Substitutions in a minibinder against outer membrane lipoprotein omp10

The starting design is a 69-residue minibinder that lies across the strands and adjoining loops of its target, outer membrane lipoprotein omp10 from Rhizobiaceae.

Target sequence: MKPLIFAALLAGAATLASCNSYDRAPVRPVAQAPQGVEGSWVDANGLVSTFSAGQFATRTTDTNTTMATGTYITQPGGLIEISLYSNISKSASKANCSLVTPRQLNCTSGSGAQFTLNRQG

Starting design: PPPPPPPGDDGFLPWIFPMSPDEMERLFRRFDRDDRRRRRRDDDEREEERRFRAARPYIRAYLERRRRR

A model of the two together, with the target as the first chain:
């Protein structure tokens, strides 16, 4: 009939049903579950790298100065390929990281240097 | 005895700053000379100096760790 006639049903069940539909809005709780590489990671020197939505950046923590930026692609098996541009060397580079635990990345640069990132927090 | 440090765990610095300590010192002298002469510096050179200056404490700590071996 009219929407007014079913108001009582909407009040009782609508909180659950409407909340379910509304809770399934585009804001997915992916940020609450570990998403592999997304988040902040610290290296042996105290530089912090962030991985978010395909974007990568490494910054100082005291001045928040960006040292390098780039993108990353996740691959099956916890493999991450980073395409990085160093604002210092003015050149593009790649690194391959492996997510060996939820809190540890083992990385190899294109020049063969190996380093570890640890999840911050 | 303490466990050995992981091999090649120098972080991003050797990748971002592929420079020896001597090259870093020469770069700083270059920036100081250019500023003192009031040479025209394009935006790229000013930005490079800012990034290098911001990274300097991290580079010094890294080089000090390596020197202790």
């Amino acid at each position: 009939m009219k929407p007014l006639i079913f108001a009582a049903l909407l009040a009782g069940a609508a909180t659950l049903a409407s909340c379910n539909s509304y809770d399934r809005a585009p804001v997915r709780p992916v940020a609450q579950a570990p998403q592999g590489v997304e988040g902040s990671w610290v290296d042996a020197n105290g530089l912090v790298s962030t991985f978010s939505a395909g974007q990568f950046a490494t910054r100082t923590t005291d001045t928040n100065t960006t040292m390098a930026t780039g993108t990353y692609i996740t691959q099956p098996g916890g493999l991450i390929e980073i395409s990085l541009y160093s604002n210092i060397s003015k050149s593009a580079s790649k690194a391959n990281c492996s997510l060996v635990t939820p809190r540890q990345l083992n990385c190899t640069s294109g020049s063969g240097a190996q380093f570890t990132l640890n999840r911050q927090g | 005895p303490p466990p050995p440090p992981p091999p090649g765990d120098d972080g991003f610095l050797p990748w971002i700053f592929p420079m020896s300590p001597d090259e870093m010192e020469r770069l700083f002298r270059r920036f100081d000379r250019d500023d003192r002469r009031r040479r025209r510096r394009d935006d790229d050179e000013r930005e490079e100096e800012r990034r290098f200056r911001a990274a300097r404490p991290y580079i010094r700590a890294y080089l000090e760790r390596r020197r202790r071996r």

The binder's first helix sets Phe12, Leu13, Trp15, Ile16 and Phe17 against a largely nonpolar surface that includes target Leu47, Met67, Leu84, Ile88 and Phe115. From the third helix, binder Tyr58 hydrogen-bonds to target Thr61 and Asp62, and binder Arg65 to target Asn45. All structures and effects here are computed rather than measured, with each effect resting on a prediction model's score for the interface.

Round 1 changes glycine 8 to asparagine, aspartate 9 to tyrosine and tryptophan 15 to methionine, and predicted affinity stays about level. Met15 keeps the tryptophan's contacts with target Leu84, Lys94, Ala95 and Ser109, but loses Phe115 and the hydrogen bond to Ser93. In the binder's opening loop, Asn8 has no stable partner and Tyr9 gives up a bond to target Thr116. The starting design is retained.

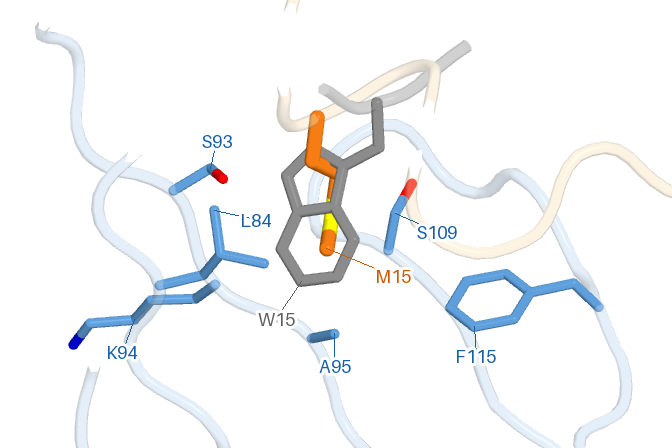
Tryptophan 15 to methionine beside target Leu84, Ser93 and Phe115, with the old side chain gray, the new one orange and target residues blue. Each close-up shows one of several predicted models, with close polar atoms joined by dashes; the description keeps to bonds found in a majority of the models.

Round 2 takes glycine 11 to leucine, phenylalanine 12 to methionine and arginine 51 to valine, with little effect on the score. Leu11 rests against target Ala44 and Asn45, while Val51 loses the arginine's hold on target Asn87 and Ile88. Met12 preserves most of the ring's contacts, suggesting that a flexible hydrophobic side chain can serve here. None of these substitutions is kept.

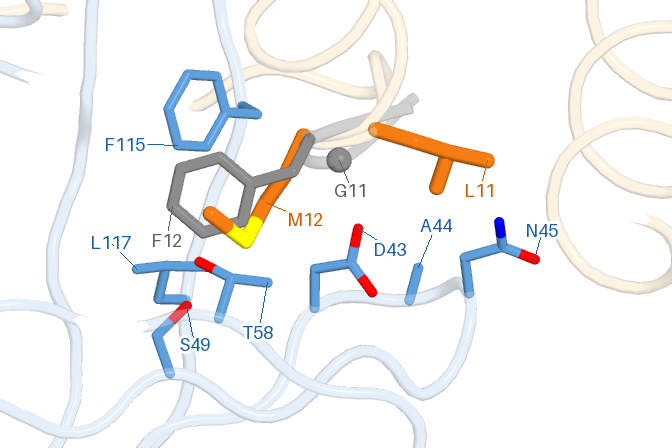
Phenylalanine 12 to methionine and glycine 11 to leucine, near target Asp43, Asn45 and Phe115.

In round 3, tryptophan 15 goes to threonine and arginine 51 to leucine, and predicted affinity rises. Of the tryptophan's partners, Thr15 retains only target Leu84. Leu51 trades a hydrogen bond to target Asn87 for packing against Met67 and Asn87, and removes a positive charge near target Lys90. Nonpolar contact and reduced repulsion may explain the gain, although neither substitution is tested alone. This becomes the best design so far.

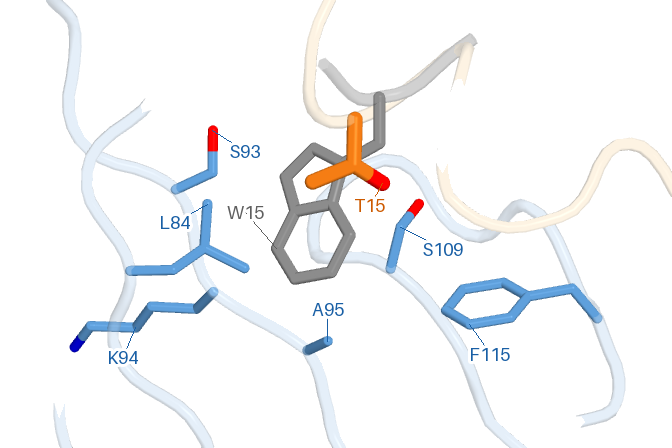
Tryptophan 15 to threonine, with target Leu84, Ser93, Ser109 and Phe115.

Round 4 changes aspartate 9 to tyrosine alone, and the result is expected to be a weaker binder. Asp9 hydrogen-bonds to target Thr116 and lies against Ala44 and Phe115, whereas the tyrosine only grazes target Ala44 and Gln114. The lost bonds probably matter in this design, and the accompanying substitutions may have masked that cost in round 1. Asp9 stays.

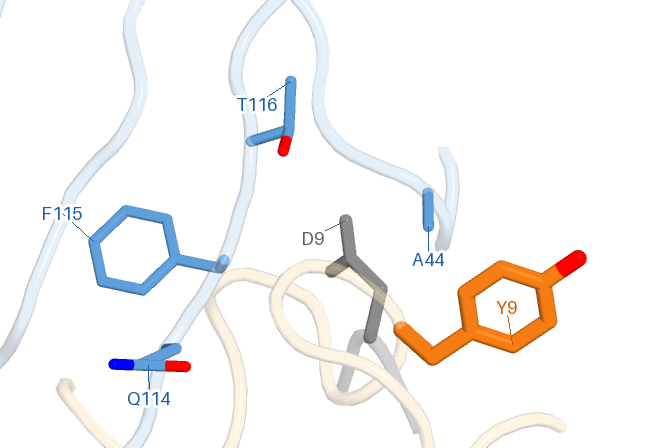
Aspartate 9 to tyrosine, near target Ala44, Gln114 and Thr116.

Alanine 54 to serine, in round 5, leaves predicted affinity essentially unchanged. This third-helix position still touches target Thr65, and the new hydroxyl bonds to both Thr63 and Thr65. Binder Arg65, however, loses a bond to target Ala44. The new bonds may merely repay that loss and the cost of displacing water, and the alanine remains.

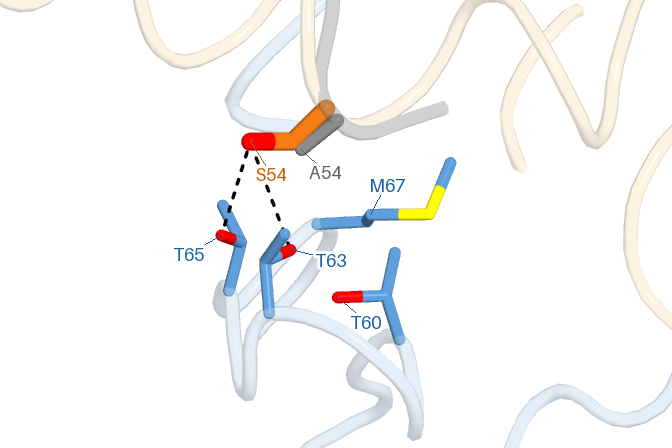
Alanine 54 to serine, beside target Thr63 and Thr65.

Round 6 combines proline 18 to glycine, phenylalanine 52 to leucine and alanine 61 to arginine, and predicted affinity rises sharply. In the third helix, Arg61 reaches target Asn45 and bonds to its backbone, where alanine made no lasting contact. Gly18, just beyond the first helix, loosens the contact with target Ser89, and position 52 stays off the interface.

Elsewhere, binder Gly11 gains a backbone bond with target Gln114, binder Phe12 gains contact with target Asp43 and Leu47, and binder Asp9 releases the backbone of target Thr116. Both the arginine's reach and the glycine's flexibility could contribute, but their effects cannot be separated. All three substitutions enter the best design so far.

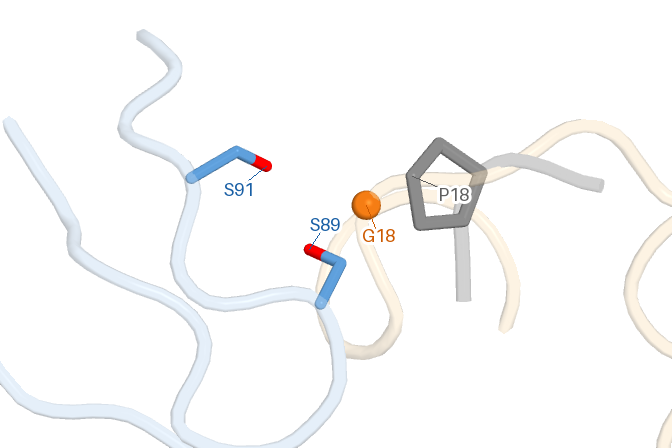
Proline 18 to glycine, near target Ser89 and Ser91.

Round 7 changes isoleucine 16 to tryptophan, alanine 55 to glutamine and arginine 61 to asparagine, and the variant is far inferior by the score. Beforehand, Ile16 fits against target Thr58, Met67 and Ala68, Ala55 lies near target Met67, and Arg61 holds target Asn45. The variant cannot be placed reliably on the target, so its contacts are unknown and crowding around Met67 is only a conjecture. It is discarded.

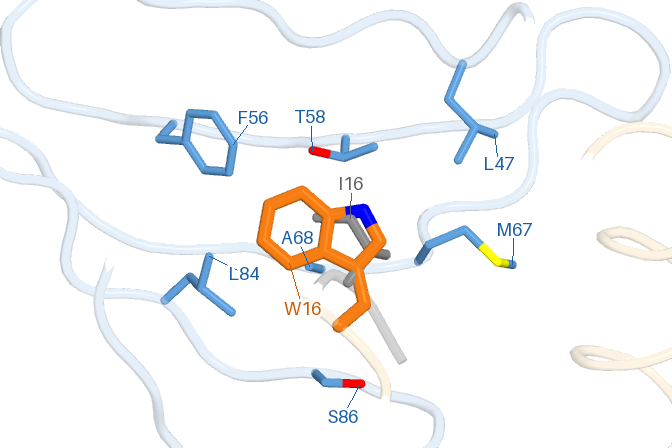
Isoleucine 16 to tryptophan, with target Thr58, Met67 and Ala68.

With leucine 13 to phenylalanine and phenylalanine 17 to glutamine in round 8, predicted affinity falls steeply. The binder shifts, and position 13 leaves target Leu47 for Phe56, Thr58, Phe115 and Leu117, much of the site used by binder Phe12. Gln17 loses the ring's contact with target Ile88 and the backbone bond to Ser86. Competition between neighboring rings and the loss at Ile88 are both plausible causes, and neither substitution is kept.

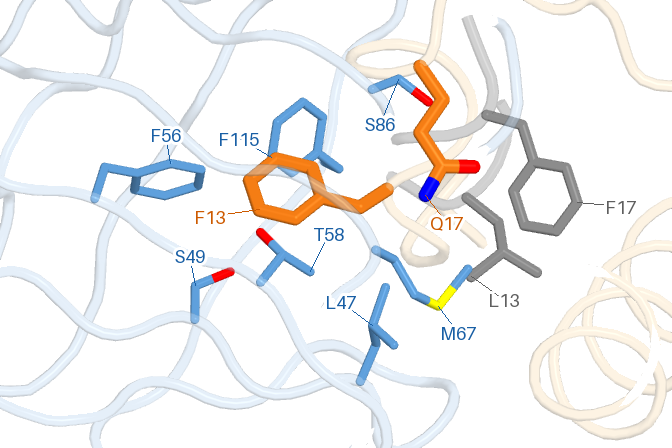
Phenylalanine 17 to glutamine and leucine 13 to phenylalanine, among target Leu47, Phe56, Ser86 and Phe115.

Round 9, aspartate 9 to serine, scores about the same as the best design so far. Since round 6 the aspartate has only brushed target Gln114, and serine sits somewhat more closely against it. The position now appears to contribute little, and the serine is not adopted.

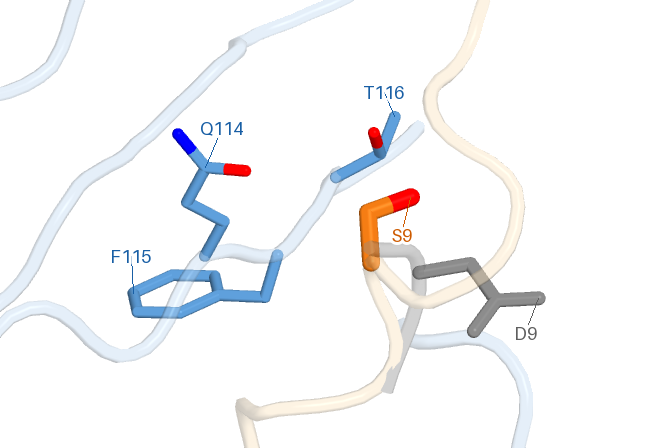
Aspartate 9 to serine, beside target Gln114, Phe115 and Thr116.

Round 10 pairs aspartate 9 to serine with phenylalanine 12 to tyrosine, and predicted affinity falls. Because the serine alone is neutral, the tyrosine is the likely cause. It adds hydrogen bonds to target Ser49 and the Leu47 backbone but loses Thr58, while binder Ile16 loses target Met67 and Ala68. Accommodating the hydroxyl seems to cost more in packing than its bonds return, and the pair is dropped.

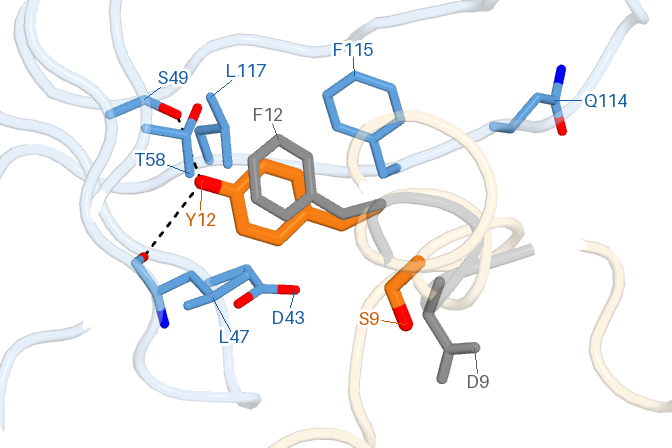
Phenylalanine 12 to tyrosine and aspartate 9 to serine, with target Leu47, Ser49, Thr58 and Gln114.

Tyrosine 62 to arginine, in round 11, makes no appreciable difference to the score. Either residue bonds to target Asn45 through its own backbone, which may be why the side chain matters little at this third-helix position. The tyrosine stays.

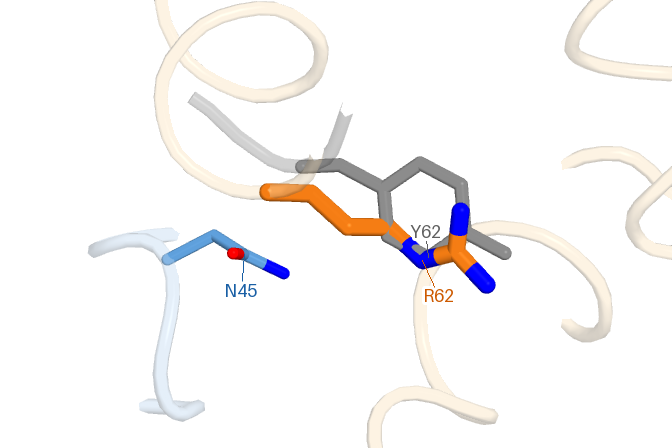
Tyrosine 62 to arginine, near target Asn45.

Round 12 changes phenylalanine 17 to tryptophan, and a much weaker binder is expected. The larger ring still meets target Ile88 and the backbone bond to Ser89 survives, but the one to Ser86 is lost. A new bond from binder Thr15 to target Ser93 does not compensate. The extra bulk may disturb how the end of the helix seats, and Phe17 is retained.

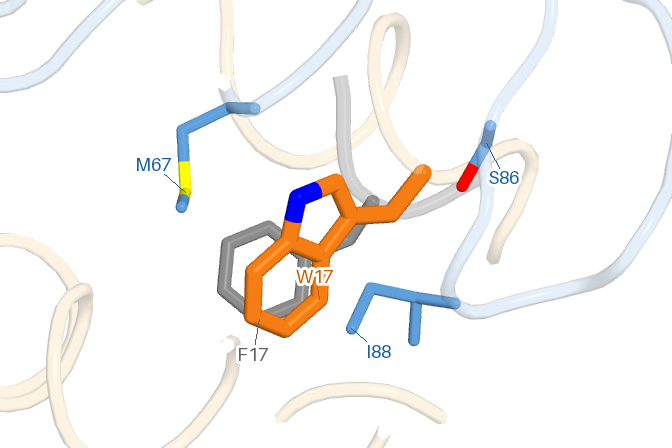
Phenylalanine 17 to tryptophan, with target Met67, Ser86 and Ile88.

In round 13, isoleucine 16 to threonine proves inferior by the score. Threonine keeps target Thr58, Ala68 and the backbone bond to Ser86, but no longer reaches Met67. Binder Phe12 also loses target Leu47 and Thr58, despite gaining a bond to Asp43. The smaller, more polar residue probably underfills the site, and it is not carried forward.

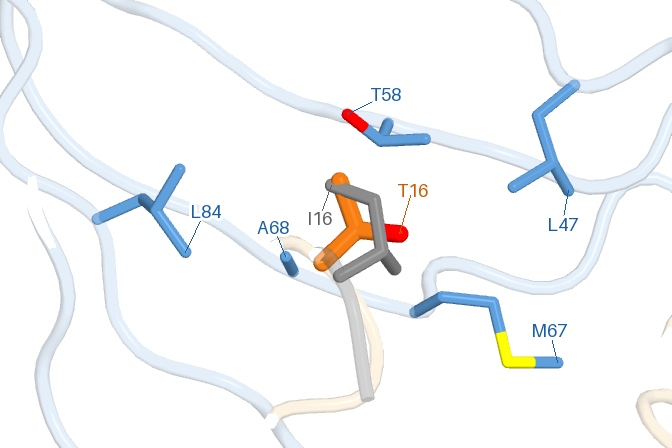
Isoleucine 16 to threonine, beside target Thr58, Met67 and Ala68.

Round 14 takes isoleucine 16 to leucine, phenylalanine 17 to arginine and arginine 61 to methionine, and predicted affinity falls by a wide margin. Leu16 leaves target Thr58 and Ala68 for Ile88 while keeping Met67. Arg17 touches target Ile88 but lacks the backbone bonds to Ser86 and Ser89, and Met61 meets target Asn45 without a hydrogen bond. Any of these changes could contribute, and all are discarded.

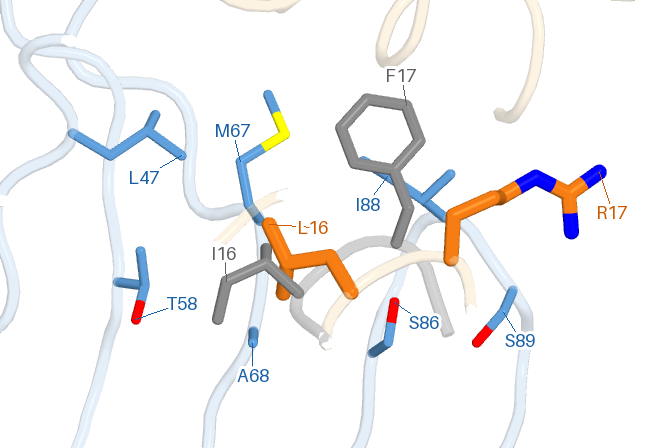
Isoleucine 16 to leucine and phenylalanine 17 to arginine, among target Thr58, Met67, Ser86 and Ile88.

Round 15 changes glutamate 64 to arginine, and the design is expected to be a stronger binder. Neither residue makes a lasting contact with the target, so the contacts do not explain the gain. The charge reversal might act through long-range electrostatics or through the binder's own fold. Arg64 joins the best design so far.

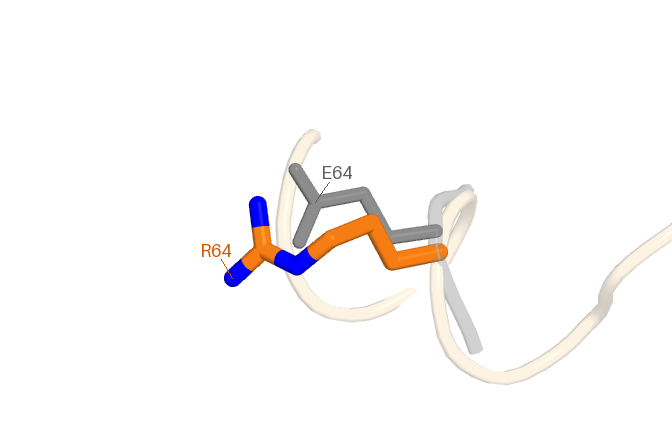
Glutamate 64 to arginine, with no target residue near enough to be drawn.

Aspartate 9 to alanine and phenylalanine 12 to asparagine, in round 16, give a far inferior score. Ala9, like the aspartate, only skims the target. Asn12 keeps target Asp43 and Phe115 but loses Leu47, Thr58 and Leu117, and the bond from binder Gly11 to target Gln114 disappears. Lost hydrophobic packing is a plausible cause, though the substitutions are not separated. Neither is kept.

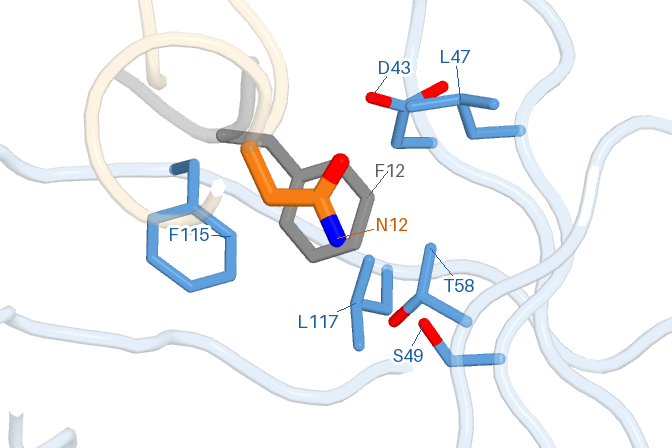
Phenylalanine 12 to asparagine, with target Asp43, Leu47, Phe115 and Leu117.

Round 17 changes phenylalanine 17 to serine, and predicted affinity falls sharply. Serine hardly reaches target Ile88, the backbone bonds to Ser86 and Ser89 are gone, and the contacts of the binder's opening loop rearrange. The phenyl ring seems both to cover target Ile88 and to position the binder's backbone, and it stays.

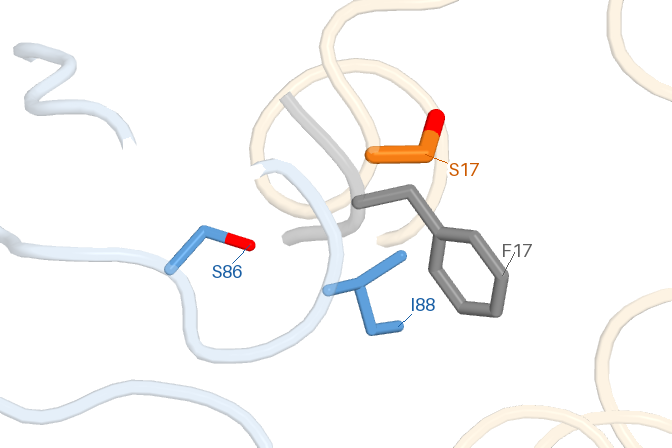
Phenylalanine 17 to serine, near target Ser86 and Ile88.

In round 18, glycine 8 goes to serine and methionine 19 to leucine, and weaker binding is predicted. Both are loop positions: Ser8 gains faint contact with target Gln114 and Thr116, while Leu19 loses faint contact with target Ile88 and Ser89. Binder Pro2 also loses its bond to target Asn106, and binder Pro5 leaves target Gln114 and Phe115, so the cost may be indirect. The pair is rejected.

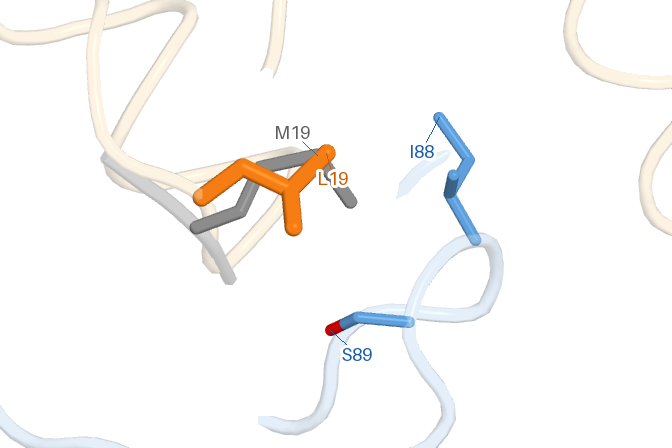
Methionine 19 to leucine, near target Ile88 and Ser89.

The best design overall is that of round 15, which carries Thr15, Gly18, Leu51, Leu52, Arg61 and Arg64. It is far superior to the start by the score, and its interface is predicted with confidence.

Final design: PPPPPPPGDDGFLPTIFGMSPDEMERLFRRFDRDDRRRRRRDDDEREEERLLRAARPYIRRYLRRRRRR

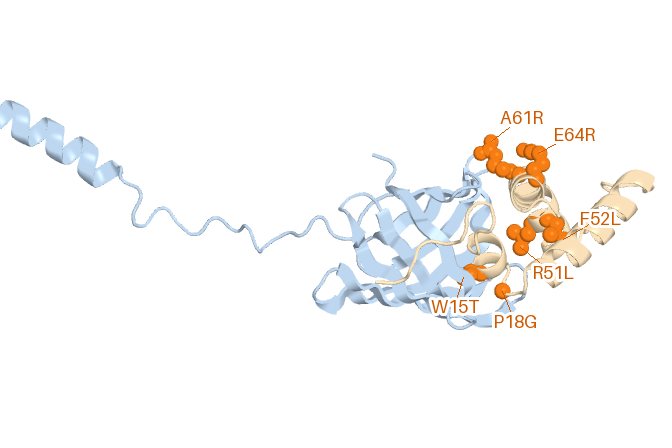
The whole final complex, with the target pale blue, the binder pale orange and side chains that differ from the start as orange spheres.

Against this target, the predictions favor closely fitted hydrophobic side chains on the binder's first helix. Phe12 covers target Leu47, Thr58, Phe115 and Leu117; methionine appears tolerable there, whereas variants with tyrosine or asparagine fare worse. Ile16 fills the space by target Thr58, Met67 and Ala68 better than threonine does. Phe17 lies against target Ile88 with its backbone bonded to Ser86 and Ser89, and every variant that replaces it, whether with a larger ring or a polar residue, scores far lower. Position 15 needs no large ring.

On the third helix, the favored design places nonpolar Leu51 by target Met67 and Ile88, Glu47 in a salt bridge with target Lys90, Tyr58 at target Thr61 and Asp62, and the long polar side chains of Arg61 and Arg65 at target Asn45, though none of these is tested alone. Arginine is also preferred to glutamate at position 64, outside the contact surface. The predictions argue against changing the size or polarity of the hydrophobic anchors, and give no reward for added hydroxyl bonds that come at the expense of existing contacts.